Interviewer: How does a small protein grip an exposed strand edge, which needs hydrogen bonds, while covering a greasy patch bordered by charges? That is the problem this NUDIX domain-containing protein from Lactobacillales poses for a 63-residue minibinder.

The target is: MAYHELEKVELTNMCAIIDEKNQKVLVQERKKSWTGIGFPGGHVEKGEALIPSTIREIKEETGLDISNLKPCGIKDWFEPKKNRRYMVFLYSTTTFSG

The starting binder is: GVYWLDPNTKDKNILLQLLYILLQRRKQDGKMSKDLERILERVKEAMKKQGLTIEDAIKFGQQ

Modelled complex:
Amino acid sequence: MAYHELEKVELTNMCAIIDEKNQKVLVQERKKSWTGIGFPGGHVEKGEALIPSTIREIKEETGLDISNLKPCGIKDWFEPKKNRRYMVFLYSTTTFSG
Amino acid sequence: GVYWLDPNTKDKNILLQLLYILLQRRKQDGKMSKDLERILERVKEAMKKQGLTIEDAIKFGQQ
């Protein structure tokens, strides 16, 4: 069996929180100089599982408690300048409170 | 900051493409309510108004 080399990976998450009844989605505005709107999320901490990490980040950034997260894929790319892979675990949910 | 956004909005191409991908993947899994289907249709309509095609969103999701 071949041994493979470890790669530096930036593990991140992102969750689309959807208010079905009001037909809206929760977004987060980025800093002023590089304006952009995206779904809230953040980094997966060392030793942290993916779903709990996402729930924690959403609570920290939005104040909402979320559950019933549906995995919606992965978006990833290699960043040669930083010699790392950037990975975004994508989730969505319609179950939130707060 | 953080706020609730109507997906039928202008000049949010990256957001619309990502939202399309997320909703389409839920639809493929058979986990779409009537309300979510309506959001998907509104996202597609907003994309069309901005000259974004479904093919554009698919390519964005494969990067």

Designer: The binder pairs its own strand with that edge and lays helices over the neighbouring surface. All structures and binding outcomes here are computed predictions, not measurements.

Interviewer: In the binder's second helix, Ile39 rests against target Gln23, and Arg42 hydrogen-bonds to that residue's backbone. Does p.Ile39Leu with p.Arg42Ser damage the interface?

Designer: No, predicted binding holds, and the starting design stays. Leu39 keeps the packing and adds a backbone hydrogen bond to target Gln23, while Ser42 finds no stable partner. Gain and loss may cancel.

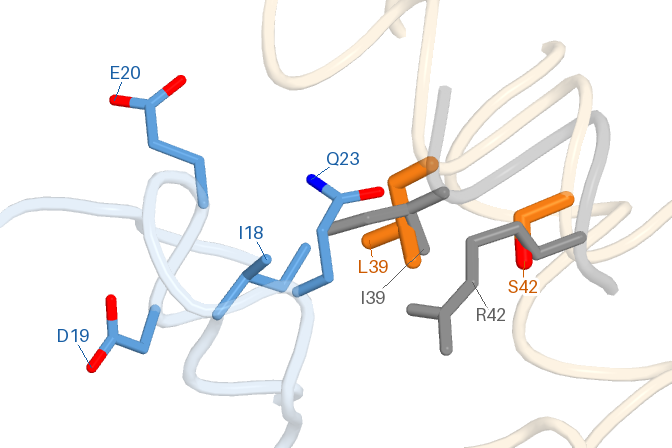
Mutations p.Ile39Leu and p.Arg42Ser near target Glu20 and Gln23, with old side chains gray, new ones orange and target residues blue. In every panel, a dashed line is a polar contact in that particular model; only those that persist from model to model count as bonds in the text.

Interviewer: On the binder's strand, Val2 touches target Leu26, Gln28 and Thr62, while Leu5 pairs with target Val25 and touches Val27. Would p.Val2Gln with p.Leu5Trp be preferred?

Designer: No, neither design is predicted to bind better, so both mutations are dropped. Gln2 trades target Leu26 for a hydrogen bond to Thr62's backbone, and Trp5 adds packing against target Val25. The binder shifts without evident benefit.

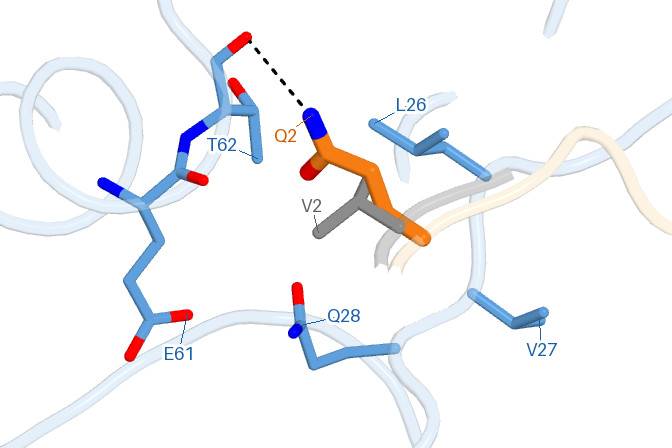
Mutation p.Val2Gln near target Leu26, Gln28 and Thr62.

Interviewer: Binder Phe60, in the third helix, meets target Lys75 through packing and a backbone hydrogen bond. Does p.Phe60Leu retain, exceed or fall short of the starting binding?

Designer: It falls short in the prediction. Leu60 only grazes that lysine, suggesting that the smaller side chain cannot bridge the gap.

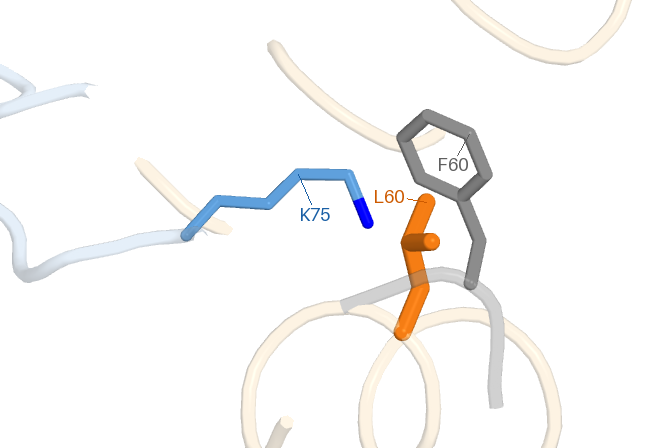
Mutation p.Phe60Leu beside target Lys75.

Interviewer: Binder Leu5 lies against target Val27, and binder Arg42 bonds to target Gln23. Does p.Leu5Tyr with p.Arg42Lys strengthen or weaken binding?

Designer: It is predicted to strengthen it, giving the best design so far. Tyr5 spans target Val25, Val27 and Ile37, while Lys42 hardly reaches Gln23. The binder shifts, bringing its Ile14 onto target Ile37, Gly38 and Phe39 as its Lys12 and Leu15 lose contacts. Tyrosine may fit better than the bulkier tryptophan, though neither appears alone.

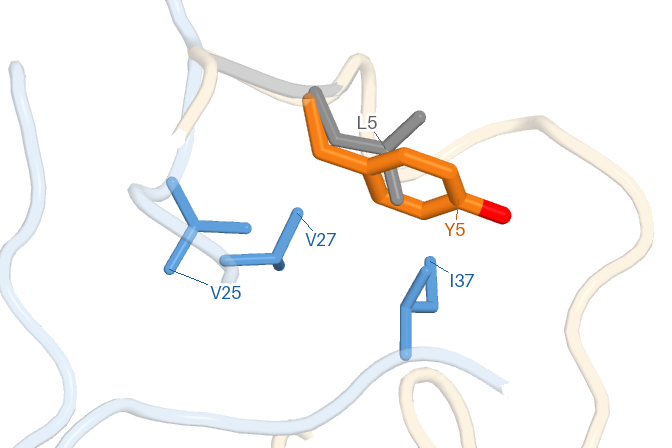
Mutation p.Leu5Tyr near target Val25, Val27 and Ile37.

Interviewer: Leu18, in the binder's first helix, sits against target Phe39. Does p.Leu18His harm the interface?

Designer: Yes, predicted binding suffers greatly. His18 still meets that ring, but the binder moves, and its Tyr5 and Ile14 lose target Ile37. A polar side chain is probably costly to bury here.

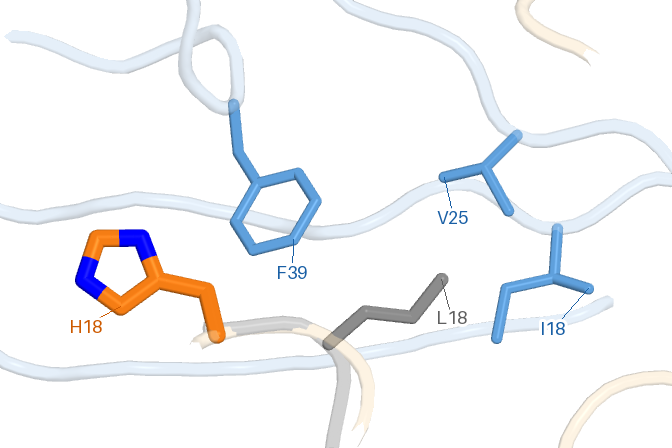
Mutation p.Leu18His near target Ile18, Val25 and Phe39.

Interviewer: Binder loop residue Asp11 touches target Ile37, first-helix Ile21 covers target Ala16, Phe39 and Cys72, and Lys42 brushes target Gln23. Would p.Asp11Thr, p.Ile21Gln and p.Lys42His together be preferred?

Designer: No, the best design so far is expected to bind better. Thr11 and His42 keep similar contacts. Gln21 leaves target Ala16, reaching Leu90 and hydrogen-bonding to Tyr91's backbone. Burying an amide may cost more than that bond repays, but its effect isn't isolated.

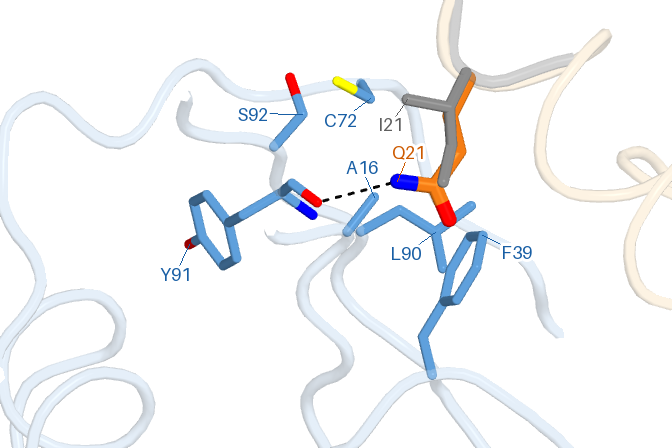
Mutation p.Ile21Gln near target Ala16, Phe39, Cys72 and Tyr91.

Interviewer: Binder Tyr3 pairs with and leans on target Val27. Does p.Tyr3Phe match, exceed or fall short of the best design so far?

Designer: It matches it in predicted binding and isn't kept. Phe3 preserves the pairing and also touches target Ile37, so the hydroxyl seems dispensable.

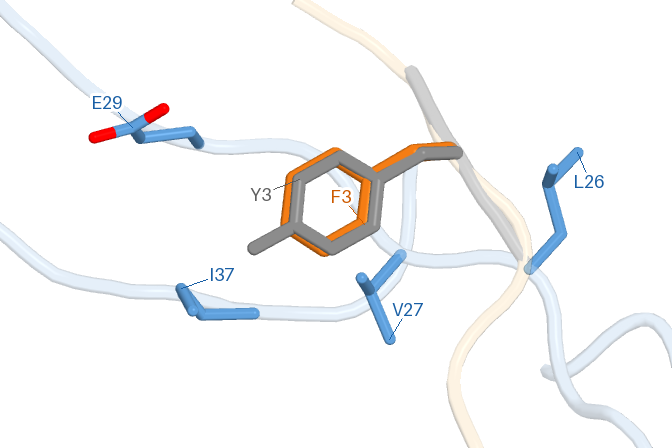
Mutation p.Tyr3Phe near target Val27 and Ile37.

Interviewer: In the binder's first helix, Ile14 covers target Val27 and Ile37 through Phe39. Binder Arg25 touches target Lys70 and bonds to Ser92, while binder Asp29 forms a salt bridge with that lysine. Do p.Ile14Met, p.Arg25Thr and p.Asp29Ser together strengthen or weaken binding?

Designer: They are predicted to weaken it. Met14 keeps its partners and Thr25 keeps the hydrogen bond, but target Lys70 is nearly abandoned. Losing that packing and charge pairing is a plausible cause, though methionine could contribute.

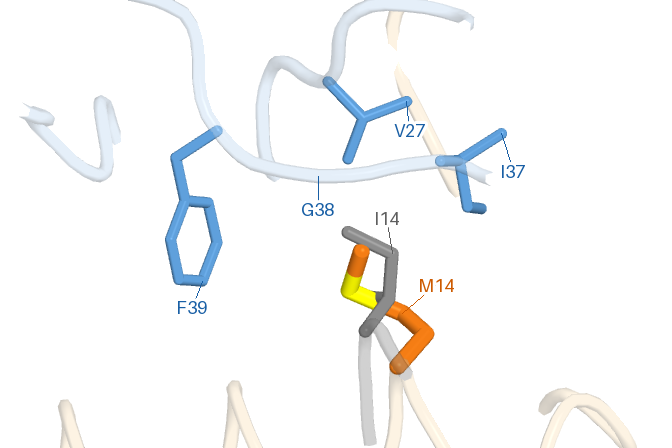
Mutation p.Ile14Met near target Val27, Ile37, Gly38 and Phe39.

Interviewer: Binder Arg38, in the second helix, touches target Gln23, and the binder's terminal Gln63 pairs backbones with target Asp76. Does p.Arg38Thr with p.Gln63Thr damage the interface?

Designer: No, modelled binding holds, though neither is carried forward. Thr38 keeps its contact, and Thr63 hydrogen-bonds to target Lys75 instead. Both positions appear tolerant.

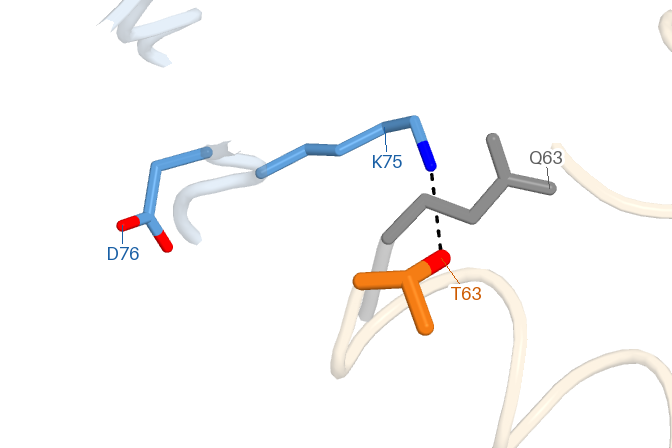
Mutation p.Gln63Thr near target Lys75 and Asp76.

Interviewer: In the best design so far, binder Phe60 only skims target Lys75. Would p.Phe60Trp be preferred?

Designer: Yes, it is predicted to bind better and is kept. Trp60 lies against target Met14, Lys75 and Leu90, with a backbone hydrogen bond to the lysine. The larger ring probably fills space that phenylalanine and leucine leave open.

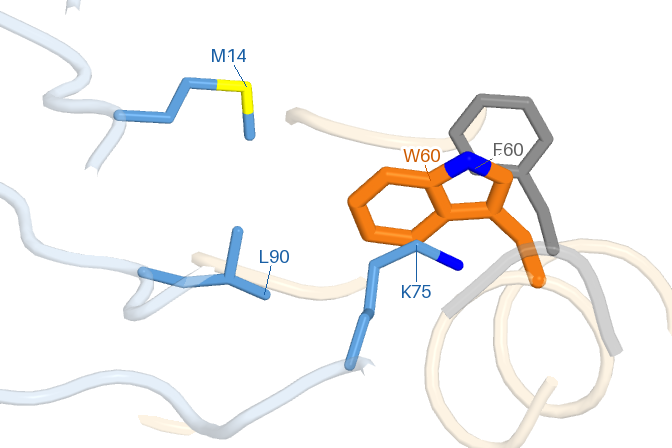
Mutation p.Phe60Trp near target Met14, Lys75 and Leu90.

Interviewer: Binder loop residue Ser33 hydrogen-bonds to target Glu20, and binder Lys42 still grazes target Gln23. Does p.Ser33Gly with p.Lys42Leu retain, exceed or fall short of current binding?

Designer: It is predicted to fall short. Leu42 settles against target Gln23, but Gly33 makes no lasting contact, and binder Asp35 loses its backbone bond to that glutamine. Lost bonds and a floppier loop may be responsible, although the mutations aren't separated.

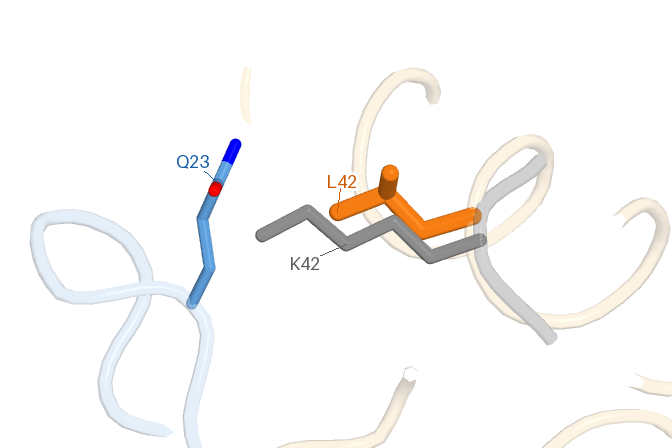
Mutation p.Lys42Leu beside target Gln23.

Interviewer: Binder Pro7, just past the strand, touches target Gln23. In the first helix, Leu16 has no regular target partner, and Asp29 pairs with target Lys70. Do p.Pro7Val, p.Leu16Ile and p.Asp29Glu together strengthen or weaken binding?

Designer: They strengthen predicted binding, and all three are carried forward. Val7 bonds backbone to backbone with target Gln23, Ile16 stays off the interface, and Glu29 adds packing to the salt bridge. Binder Tyr5 and Asp6 also gain target Glu29 and Lys24, respectively. Valine has the backbone NH that proline lacks and may extend the strand pairing, but the credit belongs to the set.

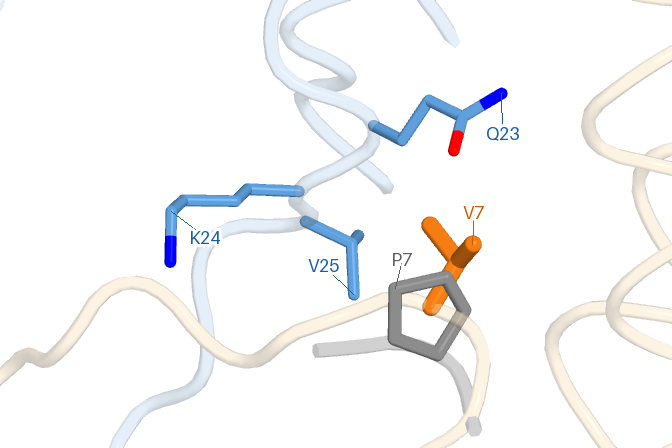
Mutation p.Pro7Val near target Gln23, Lys24 and Val25.

Interviewer: Binder Asp11 now only brushes target Ile37, while first-helix Gln17 rests on target Phe39. Does p.Asp11Ile with p.Gln17Met hurt the interface?

Designer: Yes, predicted binding suffers severely. Ile11 reaches target Val25, Met17 loses steady contact, and the binder shifts, breaking its Asp6 salt bridge. The new greasy side chains may favor a poorer arrangement, though either could be responsible.

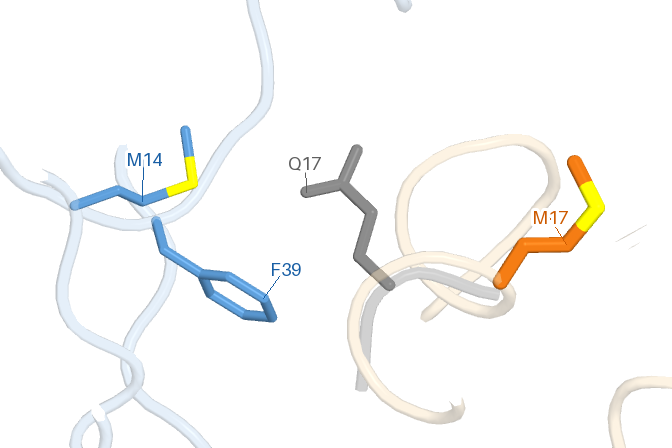
Mutation p.Gln17Met near target Met14 and Phe39.

Interviewer: Trp4, on the binder's strand, touches target Ile17, Asp19, Lys24, Val25, Leu26 and Phe96. Binder Lys42 now hydrogen-bonds to target Gln23. Would p.Trp4Tyr with p.Lys42Gln be preferred?

Designer: No, predicted binding is about equal, so neither is kept. Gln42 preserves the bond, while Tyr4 retains only target Lys24 and Leu26. The contacts don't explain why losing so much packing costs so little.

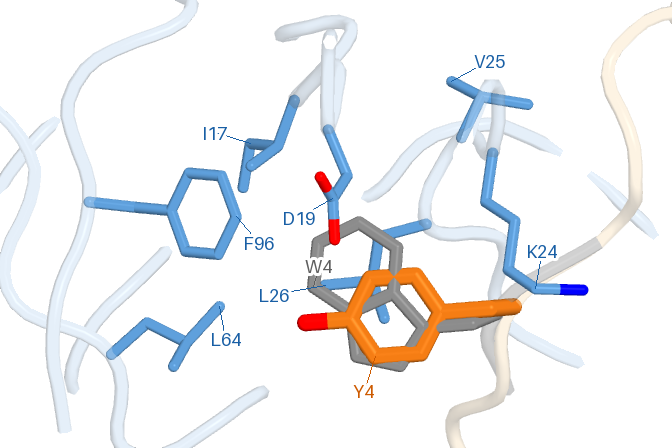
Mutation p.Trp4Tyr near target Ile17, Lys24, Leu26 and Phe96.

Interviewer: Binder Tyr5 pairs with target Val25, touches Val27 and Ile37, and hydrogen-bonds to target Glu29. Does p.Tyr5Phe retain, exceed or fall short of current binding?

Designer: It is expected to retain it, and tyrosine stays. Phe5 loses the glutamate but keeps the rest, suggesting that the ring matters more than the hydroxyl.

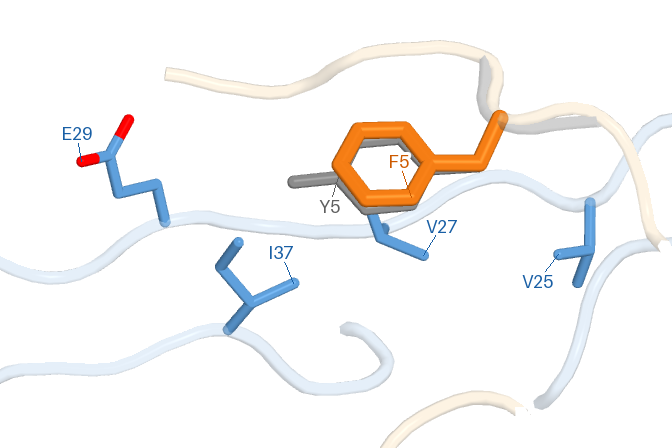
Mutation p.Tyr5Phe near target Val27, Glu29 and Ile37.

Interviewer: Binder Asp6 forms a salt bridge with target Lys24, and binder Trp60 covers target Met14, Lys75 and Leu90. Does p.Asp6Gln with p.Trp60Met strengthen or weaken binding?

Designer: It is predicted to weaken it. Gln6 touches its lysine without pairing charges, and Met60 scarcely reaches target Lys75. Either loss could matter, and the second echoes leucine at that position.

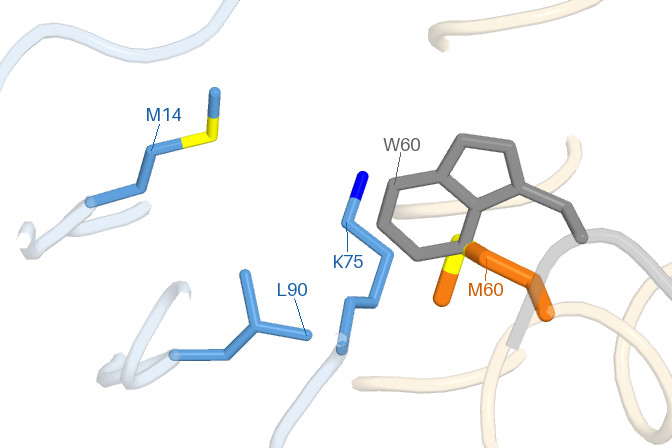
Mutation p.Trp60Met near target Met14, Lys75 and Leu90.

Interviewer: Which design is best overall?

Designer: The one carrying p.Leu5Tyr, p.Pro7Val, p.Leu16Ile, p.Asp29Glu, p.Arg42Lys and p.Phe60Trp. It is predicted to bind far better than the start, with a confidently modelled interface.

Its sequence is: GVYWYDVNTKDKNILIQLLYILLQRRKQEGKMSKDLERILEKVKEAMKKQGLTIEDAIKWGQQ

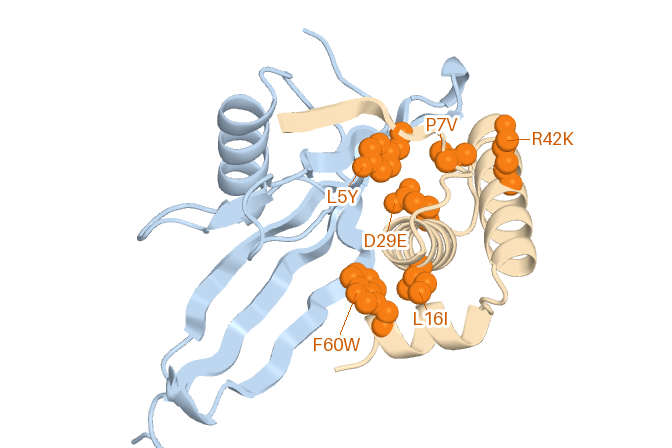
The final complex, with the target pale blue, the binder pale orange and side chains that differ from the start as orange spheres.

Interviewer: What does this target want from a binder?

Designer: The predictions favor a strand whose positions 1, 3, 5 and 7 pair with the backbone of target Glu29, Val27, Val25 and Gln23. Tyrosine or phenylalanine suits binder positions 3 and 5, and position 7 probably benefits from a free backbone NH.

They also favor aliphatic side chains at binder positions 14, 18 and 21 around target Phe39, and tryptophan at 60 reaching target Met14, Lys75 and Leu90. At the rim, the favored design has acids at 6 and 29 facing target Lys24 and Lys70, and serine at 33 facing target Glu20, although that evidence comes from combined mutations.

The predictions argue against histidine at binder position 18, probably a polar residue at 21, a smaller side chain at 60, and making 11 and 17 hydrophobic together.